# Editing an antibody against an anti-anti-sigma factor

The surface this antibody Fv covers is mostly helical, with a nonpolar patch beside exposed arginines and loops at its edge. It belongs to an anti-anti-sigma factor from Insolitispirillum peregrinum.

Target: MSIQIVPNGAEVIAIMVGDLTMATMNDYLPAFVELSLQGWNDVILDMTGVESLDTAGAGLLLALRDRLARQGLELRLNCPQPGPLLLMKQIGLDQTLTISNGPEGLHLIH

Starting design: VH: EVKLEESGGGLVQPGGSMKLSCVASGFTLDNSIVNWVRQSPEKGLEWVAEIAINKKKDVTYYAESVKGRFTISSDKSKRSVYLQMNNLRAEDTGIYFCSLSKSLSTYWGQGTLVTVSS VL: QAVVTQESALTTSPGETVTLTCRSSTGAIENFSLLNWVQEKPDHLFTGLIGGVNIRRPGVPARFSGSLIGDKAALTITGAQTDDEAIYFCALLIDDAWVFGGGTKLTVL

Co-folded model of the target and the binder:
Amino acid sequence: MSIQIVPNGAEVIAIMVGDLTMATMNDYLPAFVELSLQGWNDVILDMTGVESLDTAGAGLLLALRDRLARQGLELRLNCPQPGPLLLMKQIGLDQTLTISNGPEGLHLIH
Amino acid sequence: EVKLEESGGGLVQPGGSMKLSCVASGFTLDNSIVNWVRQSPEKGLEWVAEIAINKKKDVTYYAESVKGRFTISSDKSKRSVYLQMNNLRAEDTGIYFCSLSKSLSTYWGQGTLVTVSS
Amino acid sequence: QAVVTQESALTTSPGETVTLTCRSSTGAIENFSLLNWVQEKPDHLFTGLIGGVNIRRPGVPARFSGSLIGDKAALTITGAQTDDEAIYFCALLIDDAWVFGGGTKLTVL
Repeated sequence: MSIQIVPNGAEVIAIMVGDLTMATMNDYLPAFVELSLQGWNDVILDMTGVESLDTAGAGLLLALRDRLARQGLELRLNCPQPGPLLLMKQIGLDQTLTISNGPEGLHLIH
Repeated sequence: EVKLEESGGGLVQPGGSMKLSCVASGFTLDNSIVNWVRQSPEKGLEWVAEIAINKKKDVTYYAESVKGRFTISSDKSKRSVYLQMNNLRAEDTGIYFCSLSKSLSTYWGQGTLVTVSS
Repeated sequence: QAVVTQESALTTSPGETVTLTCRSSTGAIENFSLLNWVQEKPDHLFTGLIGGVNIRRPGVPARFSGSLIGDKAALTITGAQTDDEAIYFCALLIDDAWVFGGGTKLTVL
């Protein structure tokens, strides 16, 4: 399970691999704290490698969104897998966050 | 080299106005957070105002003690942040610092003195 | 009104470990709290040290670290040096307003 933070022009891309759940939250917290610091760009979380999401993980995503919004910055989620996406829809997270699923997401076949 | 320089301080009577400037050299202001912080013997460090600068629009916040009297703004073409101070009071006296955060880096200027005295 | 509280003064010796604390009147400081640790040296020379609870700013020596201790934020200097003698402020974001503590004067003898 890992997060890579990669600058990308006017954005920062956080590439996530593993689960985003109560059980794994301590592994993500340092990176999410770093992303929430003032002076960052818009943040894209690449969720291509995220296999499961629970309500604790969803809460962390909302907290990060709120911190970025205070700076006038946006949190976007890229390519959530079917399982995490289903949870997001069930709890309405897809209505409060921007989700992208297009070719501009990190394509795994390269 | 990145530097911040404050200017525009001086002596002003109560009820007067003054405009402070903070000039950044060595980078652009896009995706920067700038804060004005003042220091006085009576109150120590006191936050005054914040501007979060991004390509869409600037977002501003003010301390309650200055809300309605002070306006923070930016001019990206001049790499400058301003603090317009109106209806000044004696309690606004202090050394005013700009502080800039960009990415993980932070920078502080050397301060400009504002004295509000009758 | 929110108040941020710090020790007024601490004394340490070169090579010793010292911990400064920061408490909010509004509740426990948490892992996701927005705060800053800032060092002031003579003639109003301010340096940002730590962002959030524990993110060391670039160029800040590794002997400076941030953490949580109970409901407070902490700045620890491991192996204090004589030039660490300074005033250390914490600032906490509370209800969209930054609130500074009174600062801790650290003496290194």

Every structure and every change in binding here is predicted, not measured. Residues labelled VH or VL are the binder's, numbered sequentially along each chain. Each trial edits the template, the best design so far.

## Trial 1

Given VH K102Y and VL W98D, the binder is predicted to bind worse. VH Lys102 grazes target Gly39, and VL Trp98 grazes target Gln38 and Arg70; neither replacement keeps a steady contact. VH Asn31 also loses its hydrogen bond to target Asn41.

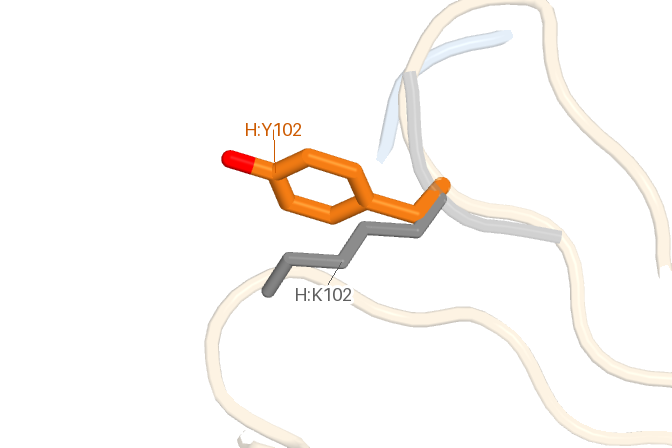
VH K102Y, with the old binder laid onto the new pose and no target residue near enough to draw; close-ups show old side chains gray, new ones orange and target residues blue. Only one of the repeated predictions is pictured each time, with dashes for its possible hydrogen bonds; the discussion ignores those that don't recur across predictions.

## Trial 2

In silico, VL G51D with VL D96E should leave affinity about the same. VL position 51 still only brushes target Leu37. The longer VL Glu96 keeps a backbone hydrogen bond to target Arg70 but loses the salt bridge. Some VH contacts go too, at no evident cost. The template stays.

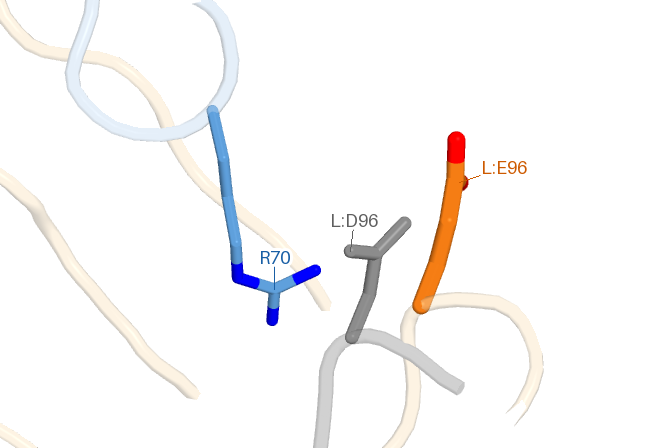
VL D96E beside target Arg70.

## Trial 3

Next come VL F32L, S33W and G51W. Predicted affinity: much worse. In the template, VL Phe32 lies against target Phe32, Val33, Ala63, Leu64 and Arg67, while the other edited sites hardly reach the target. The variant has no reliable pose; perhaps tryptophans overcrowd places that held small residues.

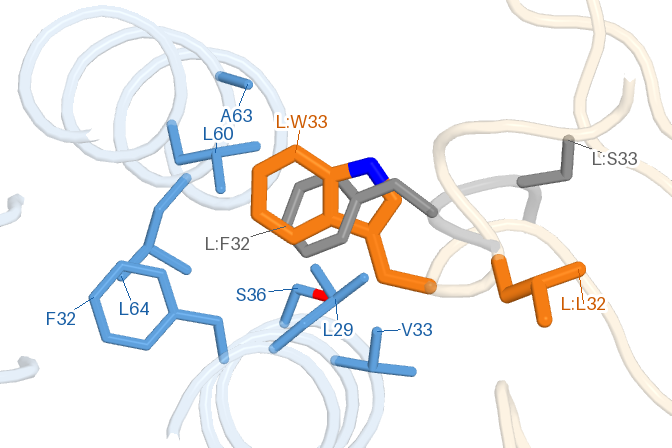
VL F32L and S33W near target Phe32, Val33, Ala63 and Leu64.

## Trial 4

Bearing VL N31D and L34E, the binder is predicted to bind more strongly. VL Leu34 offers target Arg67 only nonpolar contact; glutamate keeps that contact and adds a salt bridge, a plausible source of the gain. VL Asp31 also settles closer against target Leu29. Despite some lost VH polar contacts, this becomes the template.

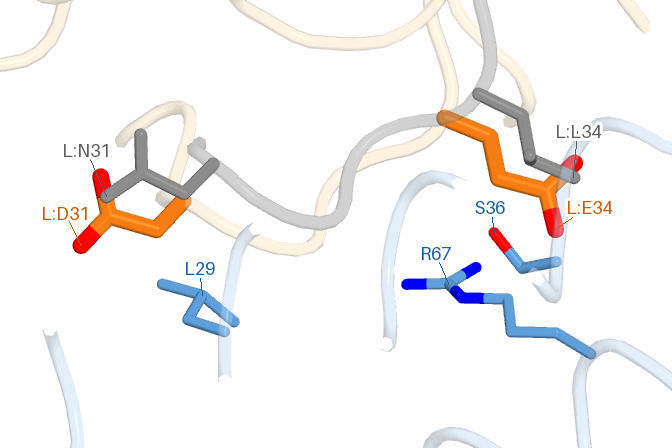
VL L34E and N31D with target Leu29, Ser36 and Arg67.

## Trial 5

For the VH V59F and VL I55F variant, computed affinity declines sharply. VH Val59 rests on target Gln71, and VL Ile55 on target Leu37. With phenylalanines, no dependable pose emerges, suggesting that at least one site lacks room for the ring.

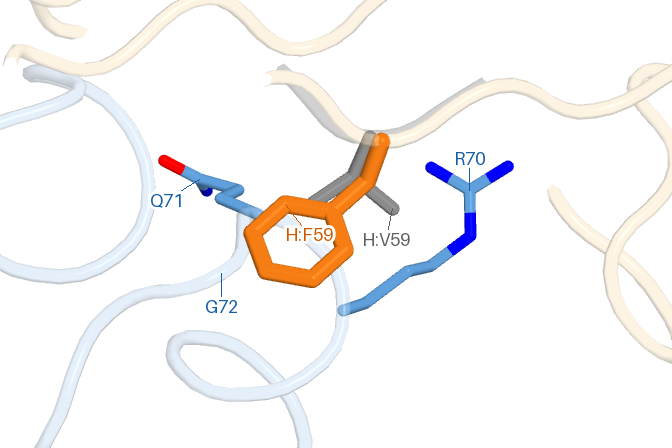
VH V59F near target Arg70, Gln71 and Gly72, laid onto the template's pose.

## Trial 6

If the binder gets VH N54H with VL D31G and F32Y, it is expected to bind far worse. VL Tyr32 keeps target Arg67 but leaves the nonpolar patch, which may not tolerate its hydroxyl. VL Gly31 has no side chain to offer target Leu29, and VH His54 loses the hydrogen bond to target Gln71's backbone. Any of these could matter.

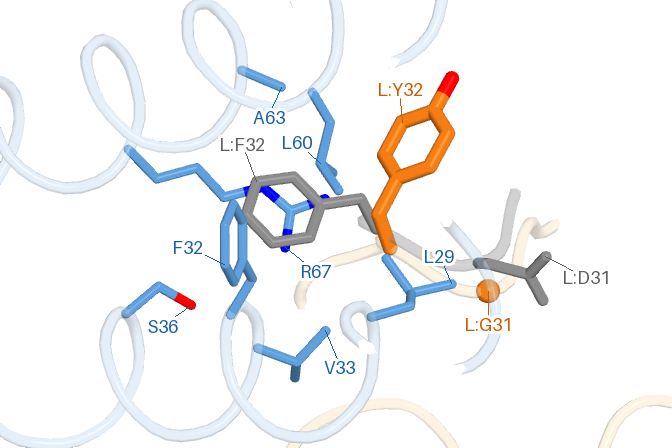
VL F32Y and D31G near target Leu29, Phe32, Val33 and Arg67.

## Trial 7

In silico, VL S33N, I55H and L93V should raise affinity. VL Asn33 remains peripheral, VL His55 gives up target Leu37, and VL Val93 keeps leucine's contact with target Arg70. The benefit may be indirect: VL Glu34 now reaches Arg70, while VH Ile33 and Asn54 meet target Trp40. All three edits carry forward.

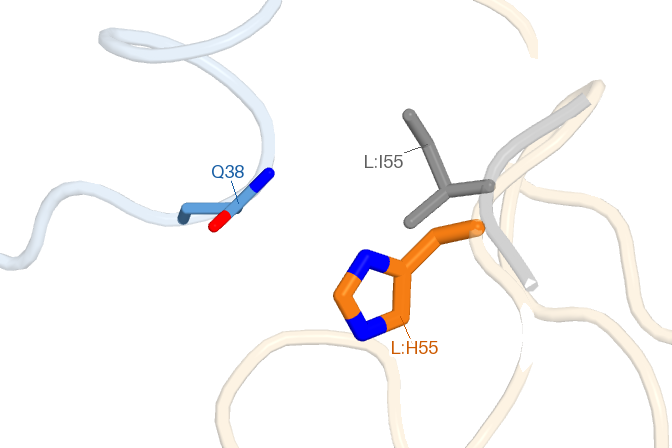
VL I55H near target Gln38, with the old binder laid onto the new pose.

## Trial 8

Now VL D31Q and F32L. Predicted affinity: improved. VL Gln31 lies against target Leu29, which aspartate only skims in the template. VL Leu32 covers less than phenylalanine, keeping target Phe32, Val33 and Ala63, so breadth of contact does not explain the gain. Both edits join the template, and Trial 3's setback now looks more attributable to its tryptophans.

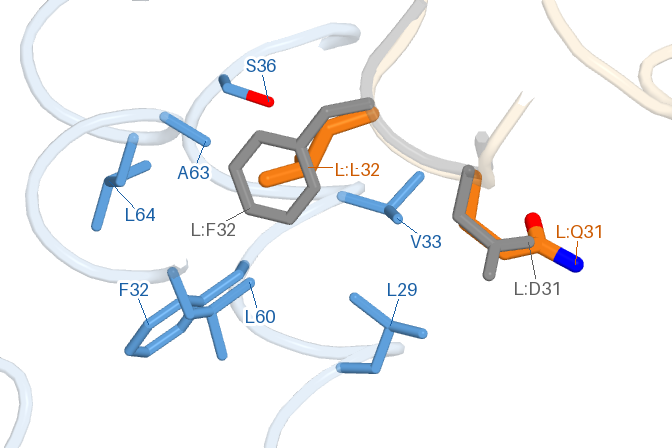
VL F32L and D31Q with target Leu29, Phe32, Val33 and Ala63.

## Trial 9

Bearing VH S32M and VL E34S, the binder is expected to bind much less strongly. VH position 32 stays marginal. VL Glu34 forms salt bridges with target Arg67 and Arg70, which short, neutral serine cannot replace, and VL Asp96 loses its bridge to Arg70 too. Lost charge pairing is the likeliest cause.

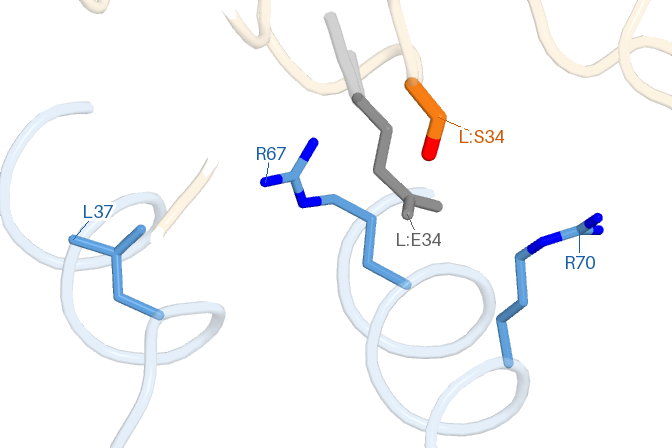
VL E34S near target Leu37, Arg67 and Arg70.

## Trial 10

With VH S101N, VL L32F and VL V93L, modelled affinity falls steeply. VH position 101 has no steady contact either way, and VL Leu93 still meets target Arg70. VL Phe32 touches more of the patch, yet VL Glu34 loses Arg70, perhaps displaced by the restored bulk.

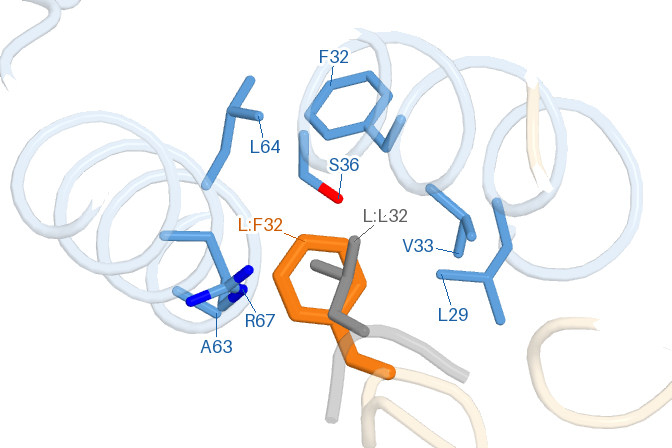
VL L32F against target Phe32, Val33, Ser36, Ala63, Leu64 and Arg67.

## Trial 11

Given VH N54D and VL L32R, the binder is predicted to bind far worse. No trustworthy pose results. VH Asn54 hydrogen-bonds to the backbone of target Gln71 and Gly72, and aspartate lacks its donor group. VL Arg32 would bring charge into the nonpolar patch. Either could be responsible.

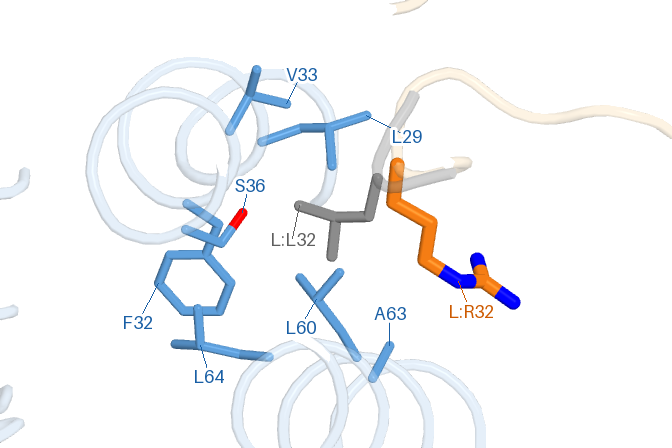
VL L32R near target Phe32, Val33 and Ala63, laid onto the template's pose.

## Trial 12

In silico, VH N54E and V59Q should greatly lower affinity. Glutamate also lacks asparagine's donor, and glutamine lengthens a side chain that only skirts target Ala69 through Gly72. With the pose uncertain, these explanations are tentative.

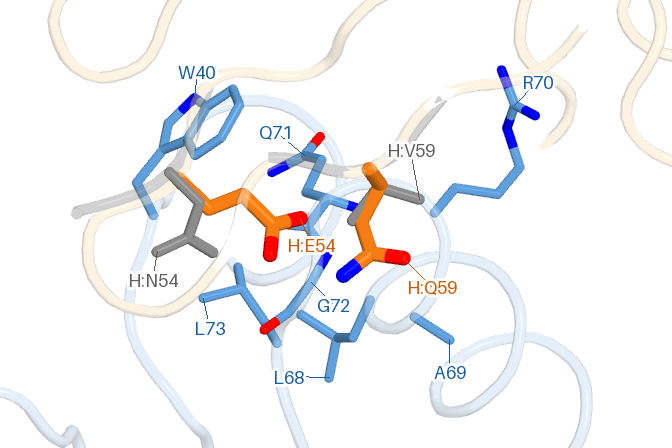
VH N54E and V59Q near target Arg70, Gln71 and Gly72, laid onto the template's pose.

## Trial 13

Here the edits are VH A52G and L104V. Predicted affinity: worse. VH Gly52 loses alanine's light touch on target Trp40, Arg70 and Gln71. VH Val104 keeps target Leu37 but falls short of Gln38. Both trims probably loosen the fit.

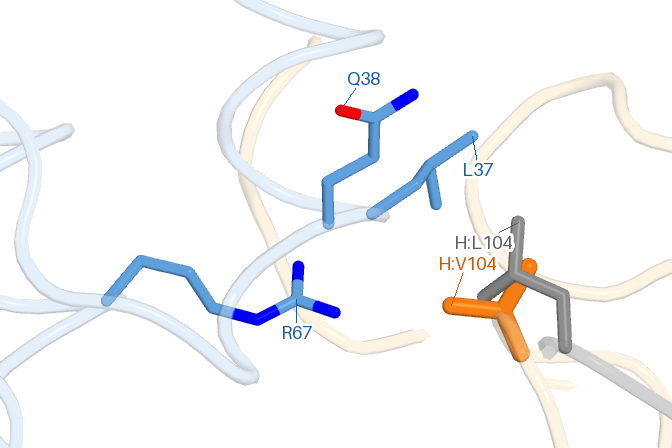
VH L104V near target Leu37, Gln38 and Arg67.

## Trial 14

Bearing VH V59I with VL E34W and D96I, the binder is predicted to bind far less strongly. No convincing pose appears. Beyond slightly enlarging VH Val59, the edits remove the VL acids that pair with target Arg67 and Arg70, probably the greater harm.

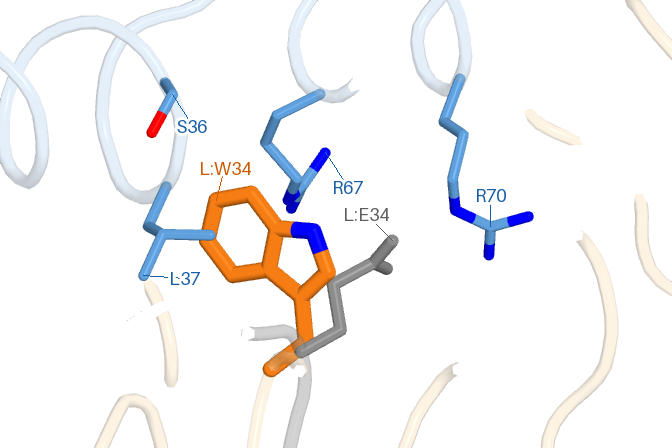
VL E34W near target Arg67 and Arg70, laid onto the template's pose.

## Trial 15

For VH I33T, N54Y and L104I, computed affinity drops heavily. The pose shifts, and VH Thr33 trades target Trp40 for a hydrogen bond to Gln38. VH Tyr54 leans on target Gln38 and Gln71 without asparagine's backbone bonds, while VH Ile104 holds only target Leu37. The new contacts apparently fail to compensate.

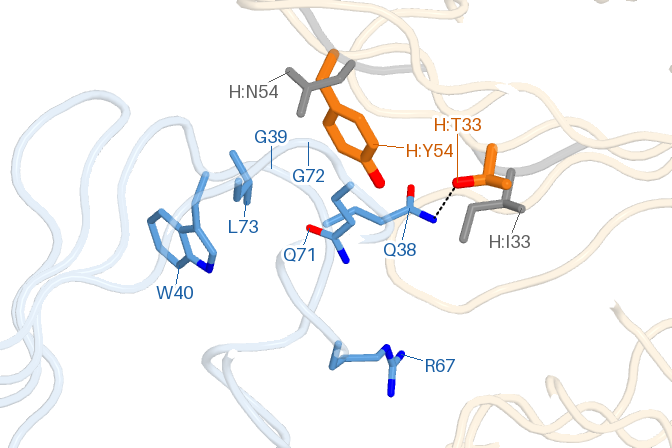
VH N54Y and I33T near target Gln38, Trp40, Gln71 and Gly72.

## What this target wants

The best design comes from Trial 8, with predicted binding far better than the start and a confidently modelled interface. It carries VL N31Q, F32L, S33N, L34E, I55H and L93V.

Final design: VH: EVKLEESGGGLVQPGGSMKLSCVASGFTLDNSIVNWVRQSPEKGLEWVAEIAINKKKDVTYYAESVKGRFTISSDKSKRSVYLQMNNLRAEDTGIYFCSLSKSLSTYWGQGTLVTVSS VL: QAVVTQESALTTSPGETVTLTCRSSTGAIEQLNELNWVQEKPDHLFTGLIGGVNHRRPGVPARFSGSLIGDKAALTITGAQTDDEAIYFCALVIDDAWVFGGGTKLTVL

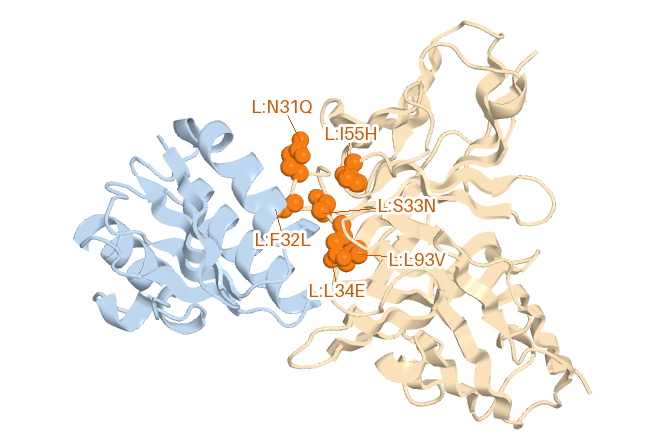
The final complex, with the target pale blue, the binder pale orange and changed side chains as orange spheres.

The predictions favor acids facing the target's arginines: VL Glu34 for Arg67 and Arg70, and VL Asp96 and VH Glu50 for Arg70, with VL Val93 alongside. They favor a moderate hydrophobe, VL Leu32, on the target's Phe32, Val33 and Ala63 patch, and VL Gln31 against target Leu29.

Elsewhere they favor keeping VH Asn54 for the target's Gln71 and Gly72 backbone, VH Ile33 for target Trp40, and VH Leu104 for target Leu37 and Gln38. Because edits always come in groups, each preference is an inference. On that evidence, avoid removing the VL acids, putting polar groups at VL position 32, replacing VH Asn54, or adding bulky rings at the interface's margins.